The target is the bacterial ribonuclease VapC: MRIVVLDTSALIRLYIPDGPFPDGLEEHLAAAWRAETTLVIPELALVEIAQVLWKKEKAGKIRPSESQEIIAAVMDLPLEVVGHRTFLMDSLTFARRHGLTVYDAVFLSLAAKRGAELVTADSRLKKAFIDSEKYI

The starting design is a 64-residue minibinder: MSSLRLRLIMPSPDGRFWVVRDDSGKFWIYDFERGEPVTYALDTFYAARSELRELAERAEAARQ

The two are predicted to dock like this:
Amino acid sequence: MRIVVLDTSALIRLYIPDGPFPDGLEEHLAAAWRAETTLVIPELALVEIAQVLWKKEKAGKIRPSESQEIIAAVMDLPLEVVGHRTFLMDSLTFARRHGLTVYDAVFLSLAAKRGAELVTADSRLKKAFIDSEKYI
Amino acid sequence: MSSLRLRLIMPSPDGRFWVVRDDSGKFWIYDFERGEPVTYALDTFYAARSELRELAERAEAARQ
Repeated sequence: MRIVVLDTSALIRLYIPDGPFPDGLEEHLAAAWRAETTLVIPELALVEIAQVLWKKEKAGKIRPSESQEIIAAVMDLPLEVVGHRTFLMDSLTFARRHGLTVYDAVFLSLAAKRGAELVTADSRLKKAFIDSEKYI
Repeated sequence: MSSLRLRLIMPSPDGRFWVVRDDSGKFWIYDFERGEPVTYALDTFYAARSELRELAERAEAARQ
């Protein structure tokens, strides 16, 4: 079974179309709904989603009812939600190596630990993933 | 005008209706029994999810 890590930007882009649909998300999401792929997020991503939604509310870009529906939709996704304890040190290593925040590097280290693809709308994180996984 | 690519976002409980999204960022409800979208383009996920619930409830009621 294929394992795919989603970052916070990919999850937001599902529901708020303020940029291009992330590469690979359509196929992996469809496969996950068919139970053919495991979607994985670190628990931090749930907190980050809420923060992004609140910032958009403060900016007048979405209403609280839309935030509520998006959070409910995320809770209904076929996601494996994982803790950070076993890859936290690796996250710090990836942050140093790629010039990322540790918050962003958590997604990268999780993908490495699970041998997973990474789906992100963040070009810096995508480039870091490609650089870290340059094996064909 | 160009071909409309609809990406699957979220199903109704029975899998018949789906919230889908086009390249312009609009949402639609796709009906897999009819094989076509069954709403006009919707501006928000909130509106699309409301329509999804309503269509699923109507279809449920029609089966009873």

The site on VapC is mostly helical. It offers a nonpolar surface made of L14, Y15, P17, F21, L29 and W33, with acidic E26 nearby, and a helical stretch carrying acidic E66, E69 and D76. The binder's strands face the first region, and its helix faces the second. All structures and binding effects here are model predictions, and experiments might show something different.

What happens when the starting design takes W to F at position 18, Y to R at 46 and R to L at 49? It is predicted to bind far more weakly. Binder W18 lay against target W33, Y46 against S65, E66 and E69, and R49 formed salt bridges with E69 and D76. Leucine cannot pair with those acids, a plausible cost, but the variant has no reliable placement to inspect.

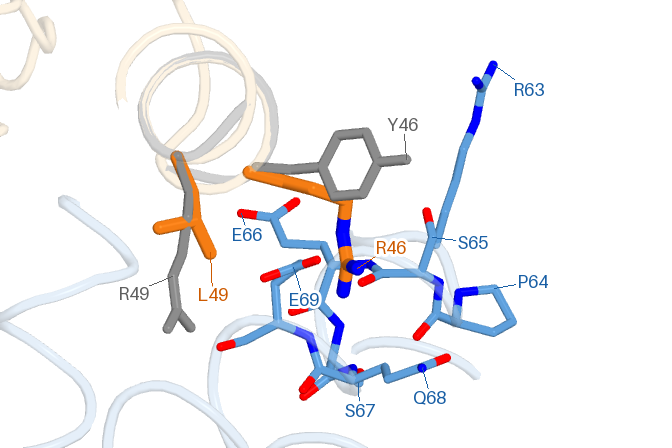
Y to R at 46 and R to L at 49 are laid onto the earlier pose near target S65, E66 and E69, with old side chains gray, new ones orange and target residues blue. Only one of the repeated predictions is pictured each time, with dashes for its possible hydrogen bonds; the text counts only contacts that most of the models share.

How about R to M at position 21 with G to W at 25? The result is a large predicted loss, with an uncertain pose. On the binder's second strand, R21 hydrogen-bonded to the backbone of target R13, which methionine's side chain cannot mimic. G25 only grazed target P17, and tryptophan might crowd that spot.

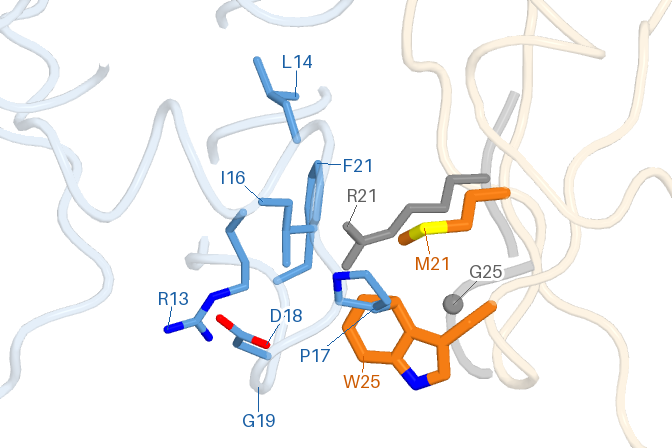
R to M at 21 and G to W at 25 appear with target R13, P17 and F21.

What follows from R to A at position 5, F to E at 45 and R to Y at 49? The calculation strongly disfavors them and settles on no pose. The two binder arginines had paired with target E26, E69 and D76. F45 rested against target Y15, E69 and A73, where a glutamate could meet charge repulsion.

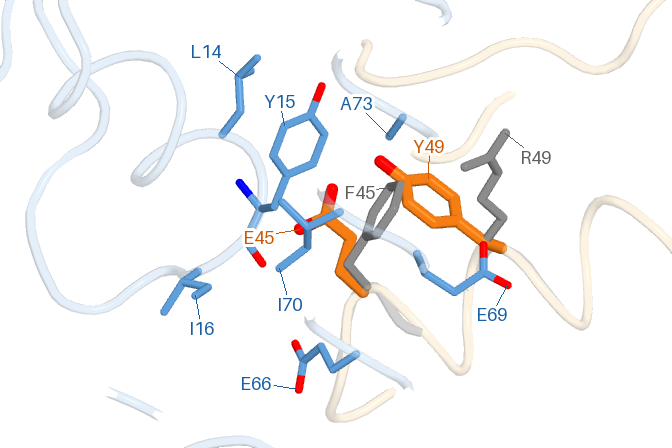
R to Y at 49 and F to E at 45 are overlaid on the earlier pose beside target Y15, E69 and A73.

How does R to H at position 21 fare alongside R to N at 53? This variant is much less likely to bind, by the model. Shorter side chains may fail to reach the target's R13 backbone and E69, the respective partners of these arginines, though the new contacts cannot be read reliably.

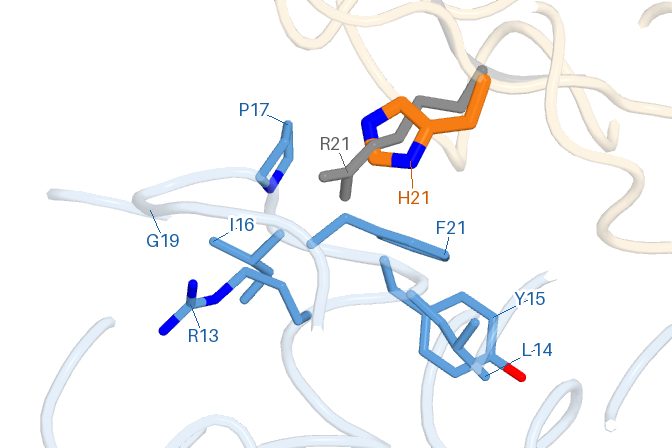
R to H at 21 is shown among target R13, L14, P17 and F21.

And R to K at both positions 21 and 53? Binding is predicted to weaken greatly, and the pose is again unresolved. Lysine keeps the positive charge, so charge alone seems insufficient to replace the two arginines beside target R13 and E69.

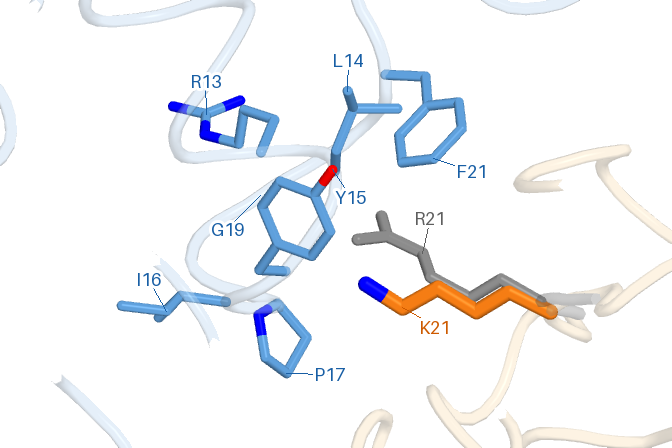
R to K at 21 is drawn with target R13, L14, P17 and F21.

What does F to H at position 45 do alone? It brings a large predicted loss. Phenylalanine on the binder's helix met target Y15, E69 and A73, while the histidine variant cannot be placed with confidence. This single change suggests that the spot needs a nonpolar ring and is poorly served by a smaller, polar one.

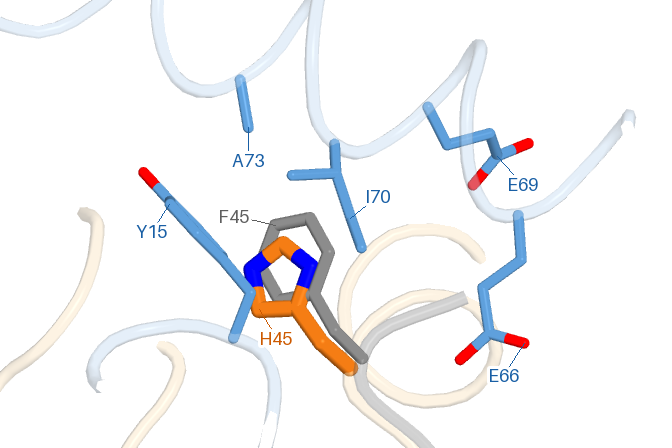
F to H at 45 appears beside target Y15, E69, I70 and A73.

What if R to M at position 7 accompanies R to K at 21? The variant is predicted to bind more weakly. Binder M7 keeps contact with target F21 and E26 and adds L14, L25 and L29, but gives up the E26 salt bridge. K21 bonds to the backbones of target R13 and I16 while losing P17. The backbone bond to target W33 also moves from binder I9 to L8, hinting that the first strand has slipped.

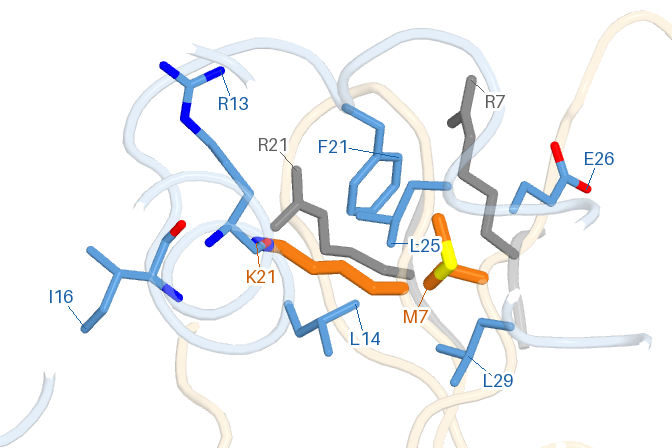
R to K at 21 and R to M at 7 are shown with target R13, F21, E26 and L29.

Where do L to F at position 8 and Y to F at 46 lead? They are disfavored by the calculation. Binder L8 only brushed target L29, and position 46 loses just a hydroxyl beside target S65, E66 and E69. Without a dependable new pose, the contacts do not explain the result.

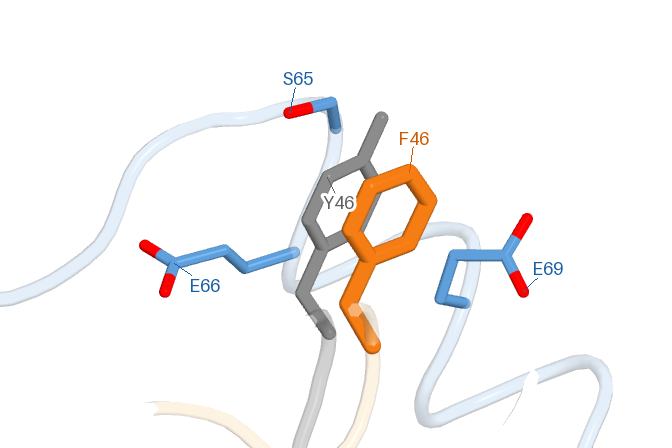
Y to F at 46 sits beside target S65, E66 and E69.

How does the design respond to L to K at position 6? It becomes far less likely to bind, by the model, and its placement is uncertain. This binder loop residue scarcely met target E26, so lost contacts explain little. Leucine may instead support the binder's own shape.

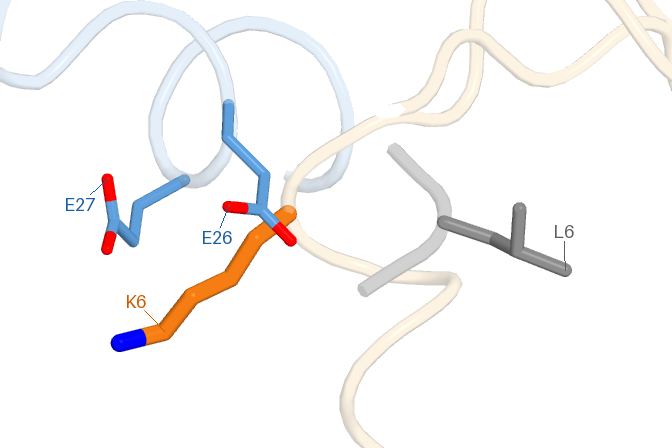
L to K at 6 is laid onto the earlier pose near target E26 and E27.

What comes of R to T at position 5, I to V at 9 and F to Q at 27? A large predicted loss follows, with no clear binding arrangement. Binder R5 had paired with target E26, I9 lay against L14 and F21, and F27 covered Y15 and P17. Less nonpolar coverage could matter, although no change is isolated.

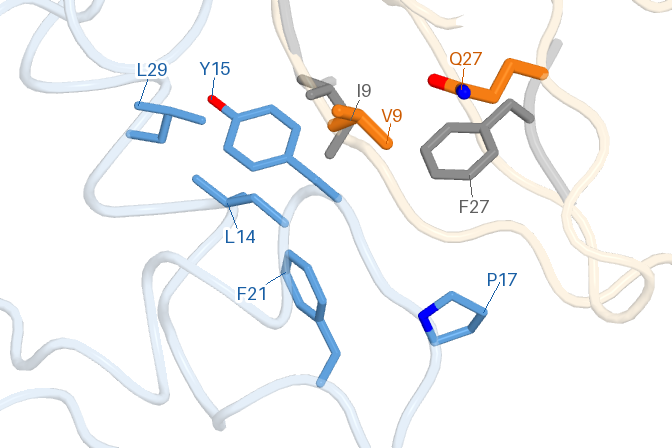
I to V at 9 and F to Q at 27 appear with target L14, Y15, P17 and F21.

What about I to A at position 9, F to N at 45 and R to L at 49? These are predicted to weaken binding sharply. The new contacts are unknown, but the changes shrink the side chain facing target L14 and F21, remove the ring beside Y15, and take away the charge paired with E69 and D76. Any of these could contribute.

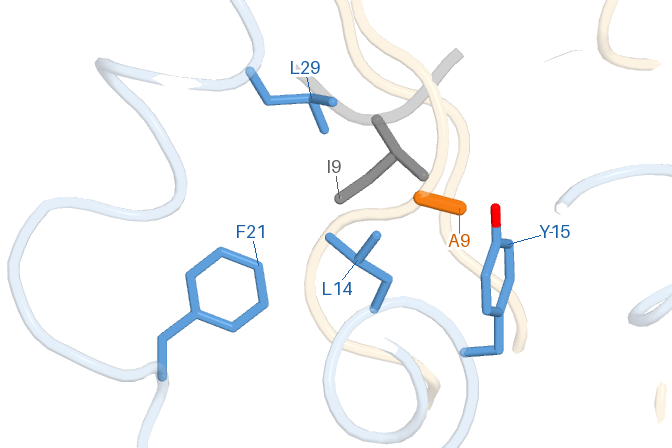
I to A at 9 is drawn among target L14, Y15, F21 and L29.

What is the effect of R to F at position 49 by itself? It is a predicted loss. The binder's phenylalanine still touches target E69, but the salt bridges to E69 and D76, the hydrogen bond to the E69 backbone and the A73 contact are gone. This acidic patch appears to prefer a positive partner.

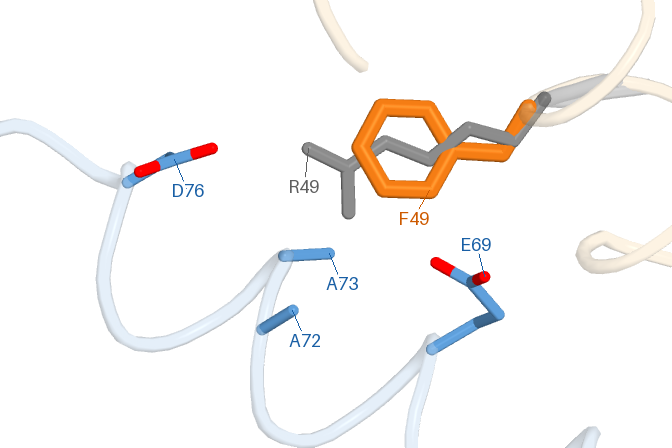
R to F at 49 is shown with target E69, A72, A73 and D76.

What does Y to A at position 46 do? The variant is predicted to bind more tightly, and it replaces the starting design as the running best. Alanine gives up target S65 but still meets E66 and E69. Nearby, binder R49 gains contact with target A72 and loses its bond to the E69 backbone. A small side chain may let the two helices settle together more comfortably.

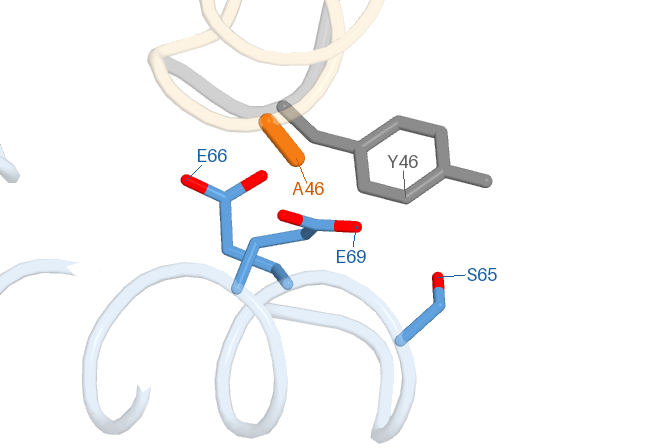
Y to A at 46 appears next to target S65, E66 and E69.

With A46 carried forward, how does R to Y at position 21 fare? The calculation disfavors it. In the running best, R21 bonds to the backbones of both target R13 and L14. Tyrosine keeps the R13 bond and the contacts with P17 and F21, but misses L14, as does binder I9 now. That reduced hold on L14 may explain the loss.

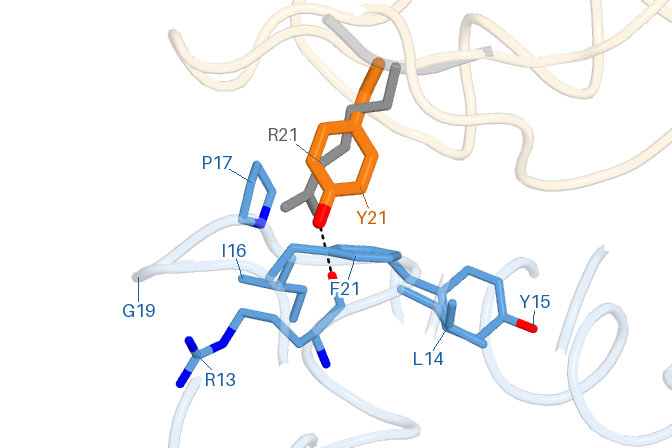
R to Y at 21 is drawn with target R13, L14, P17 and F21.

What happens with F to Y at position 45 and R to P at 49? Binding is predicted to be much weaker, and no trustworthy pose emerges. Tyrosine adds a hydroxyl to the ring that met target Y15 and A73. Proline removes the charge paired with target E69 and D76 and may also distort the binder's helix.

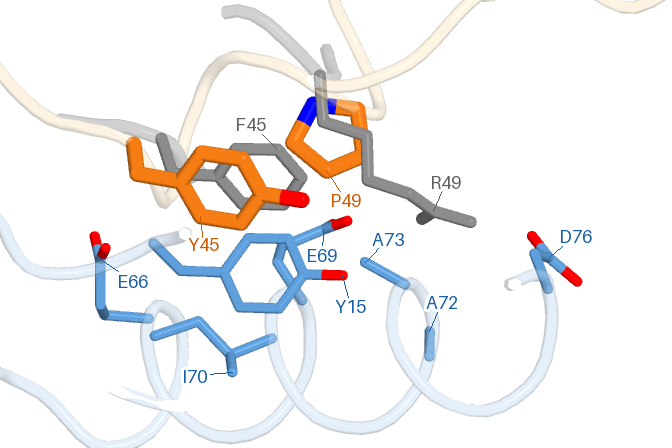
F to Y at 45 and R to P at 49 are overlaid on the earlier pose near target Y15, E69, A73 and D76.

And F to R at position 45 with A to F at 46? The pair gives a large predicted loss and leaves the placement in doubt. It puts a charge where the binder's ring met target Y15 and A73, and restores bulk against E66 and E69. Either could hurt, judging by the earlier single changes.

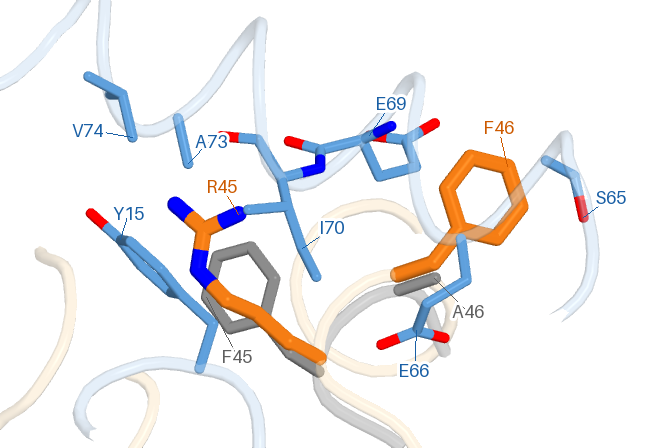
F to R at 45 and A to F at 46 are laid onto the earlier pose beside target Y15, E66, E69 and A73.

How do R to H at position 5, R to Q at 21 and R to K at 53 work out? They are favored by the calculation, and all three join the running best. Binder H5 trades the salt bridge with target E26 for a hydrogen bond and close contact. Q21 keeps both backbone bonds to target R13 and L14 and still meets P17 and F21, suggesting that hydrogen-bond geometry matters more here than charge. K53 loses the salt bridge and only skims target E69. The gain cannot be assigned to any one change.

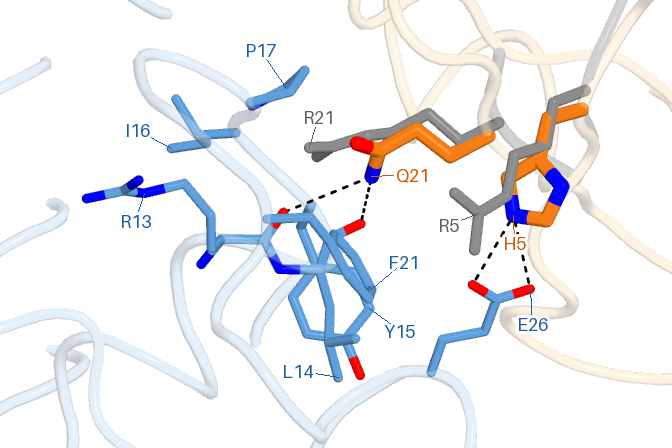
R to Q at 21 and R to H at 5 are shown with target R13, L14, F21 and E26.

What follows from R to N at position 7, L to Y at 8 and F to Y at 45? The variant is far less likely to bind, by the model, and its contacts are unresolved. Binder R7 lay along target F21 and paired with E26, a double role that short, neutral asparagine is unlikely to fill. The new ring at 8 or the hydroxyl near target Y15 may add to the cost.

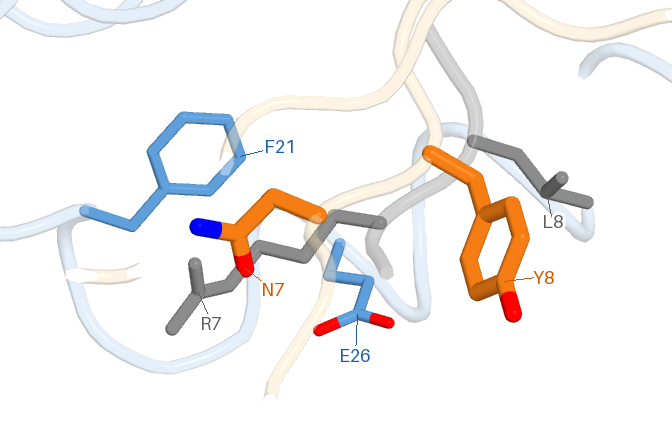
R to N at 7 and L to Y at 8 appear with target F21 and E26.

What about F to E at position 32 with S to R at 50? This is a predicted gain, and both enter the running best. Binder position 32, in a loop, has no lasting contact with the target before or after, while position 50 goes from none to a glancing touch of target E69. The contacts explain little, though extra positive charge near the acidic helix might help.

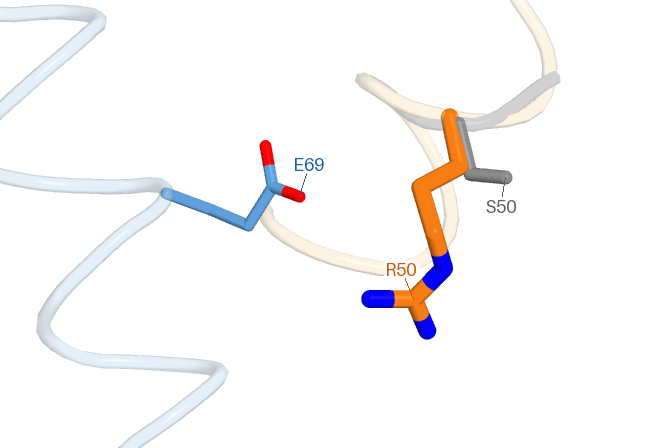
S to R at 50 is drawn beside target E69.

That variant is the best overall, and it is predicted to bind far more tightly than the start. It carries R to H at 5, R to Q at 21, F to E at 32, Y to A at 46, S to R at 50 and R to K at 53.

Its sequence is: MSSLHLRLIMPSPDGRFWVVQDDSGKFWIYDEERGEPVTYALDTFAAARRELKELAERAEAARQ

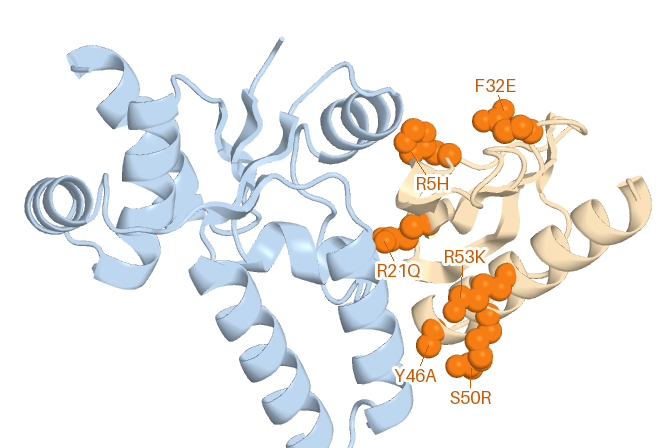
The whole final complex shows the target in pale blue and the binder in pale orange, with side chains that differ from the start as orange spheres.

Against VapC, the predictions favor a binder that covers the nonpolar surface: I9 against target L14 and F21, P11 and W18 against W33, F27 against Y15 and P17, and F45 against Y15, I70 and A73. Of these, only F45 has the support of an isolated change. Around that core, they favor hydrogen-bond donors at binder position 21 that reach the backbones of target R13 and L14, as glutamine does, along with H5 and R7 facing target E26. On the binder's helix, they favor a small residue at 46 and arginine at 49 to pair with target E69 and D76. They argue against polar or charged replacements at 45, bulk at 46, lysine at 6 and loss of the charge at 49, and, less certainly, against giving up the arginine at 7.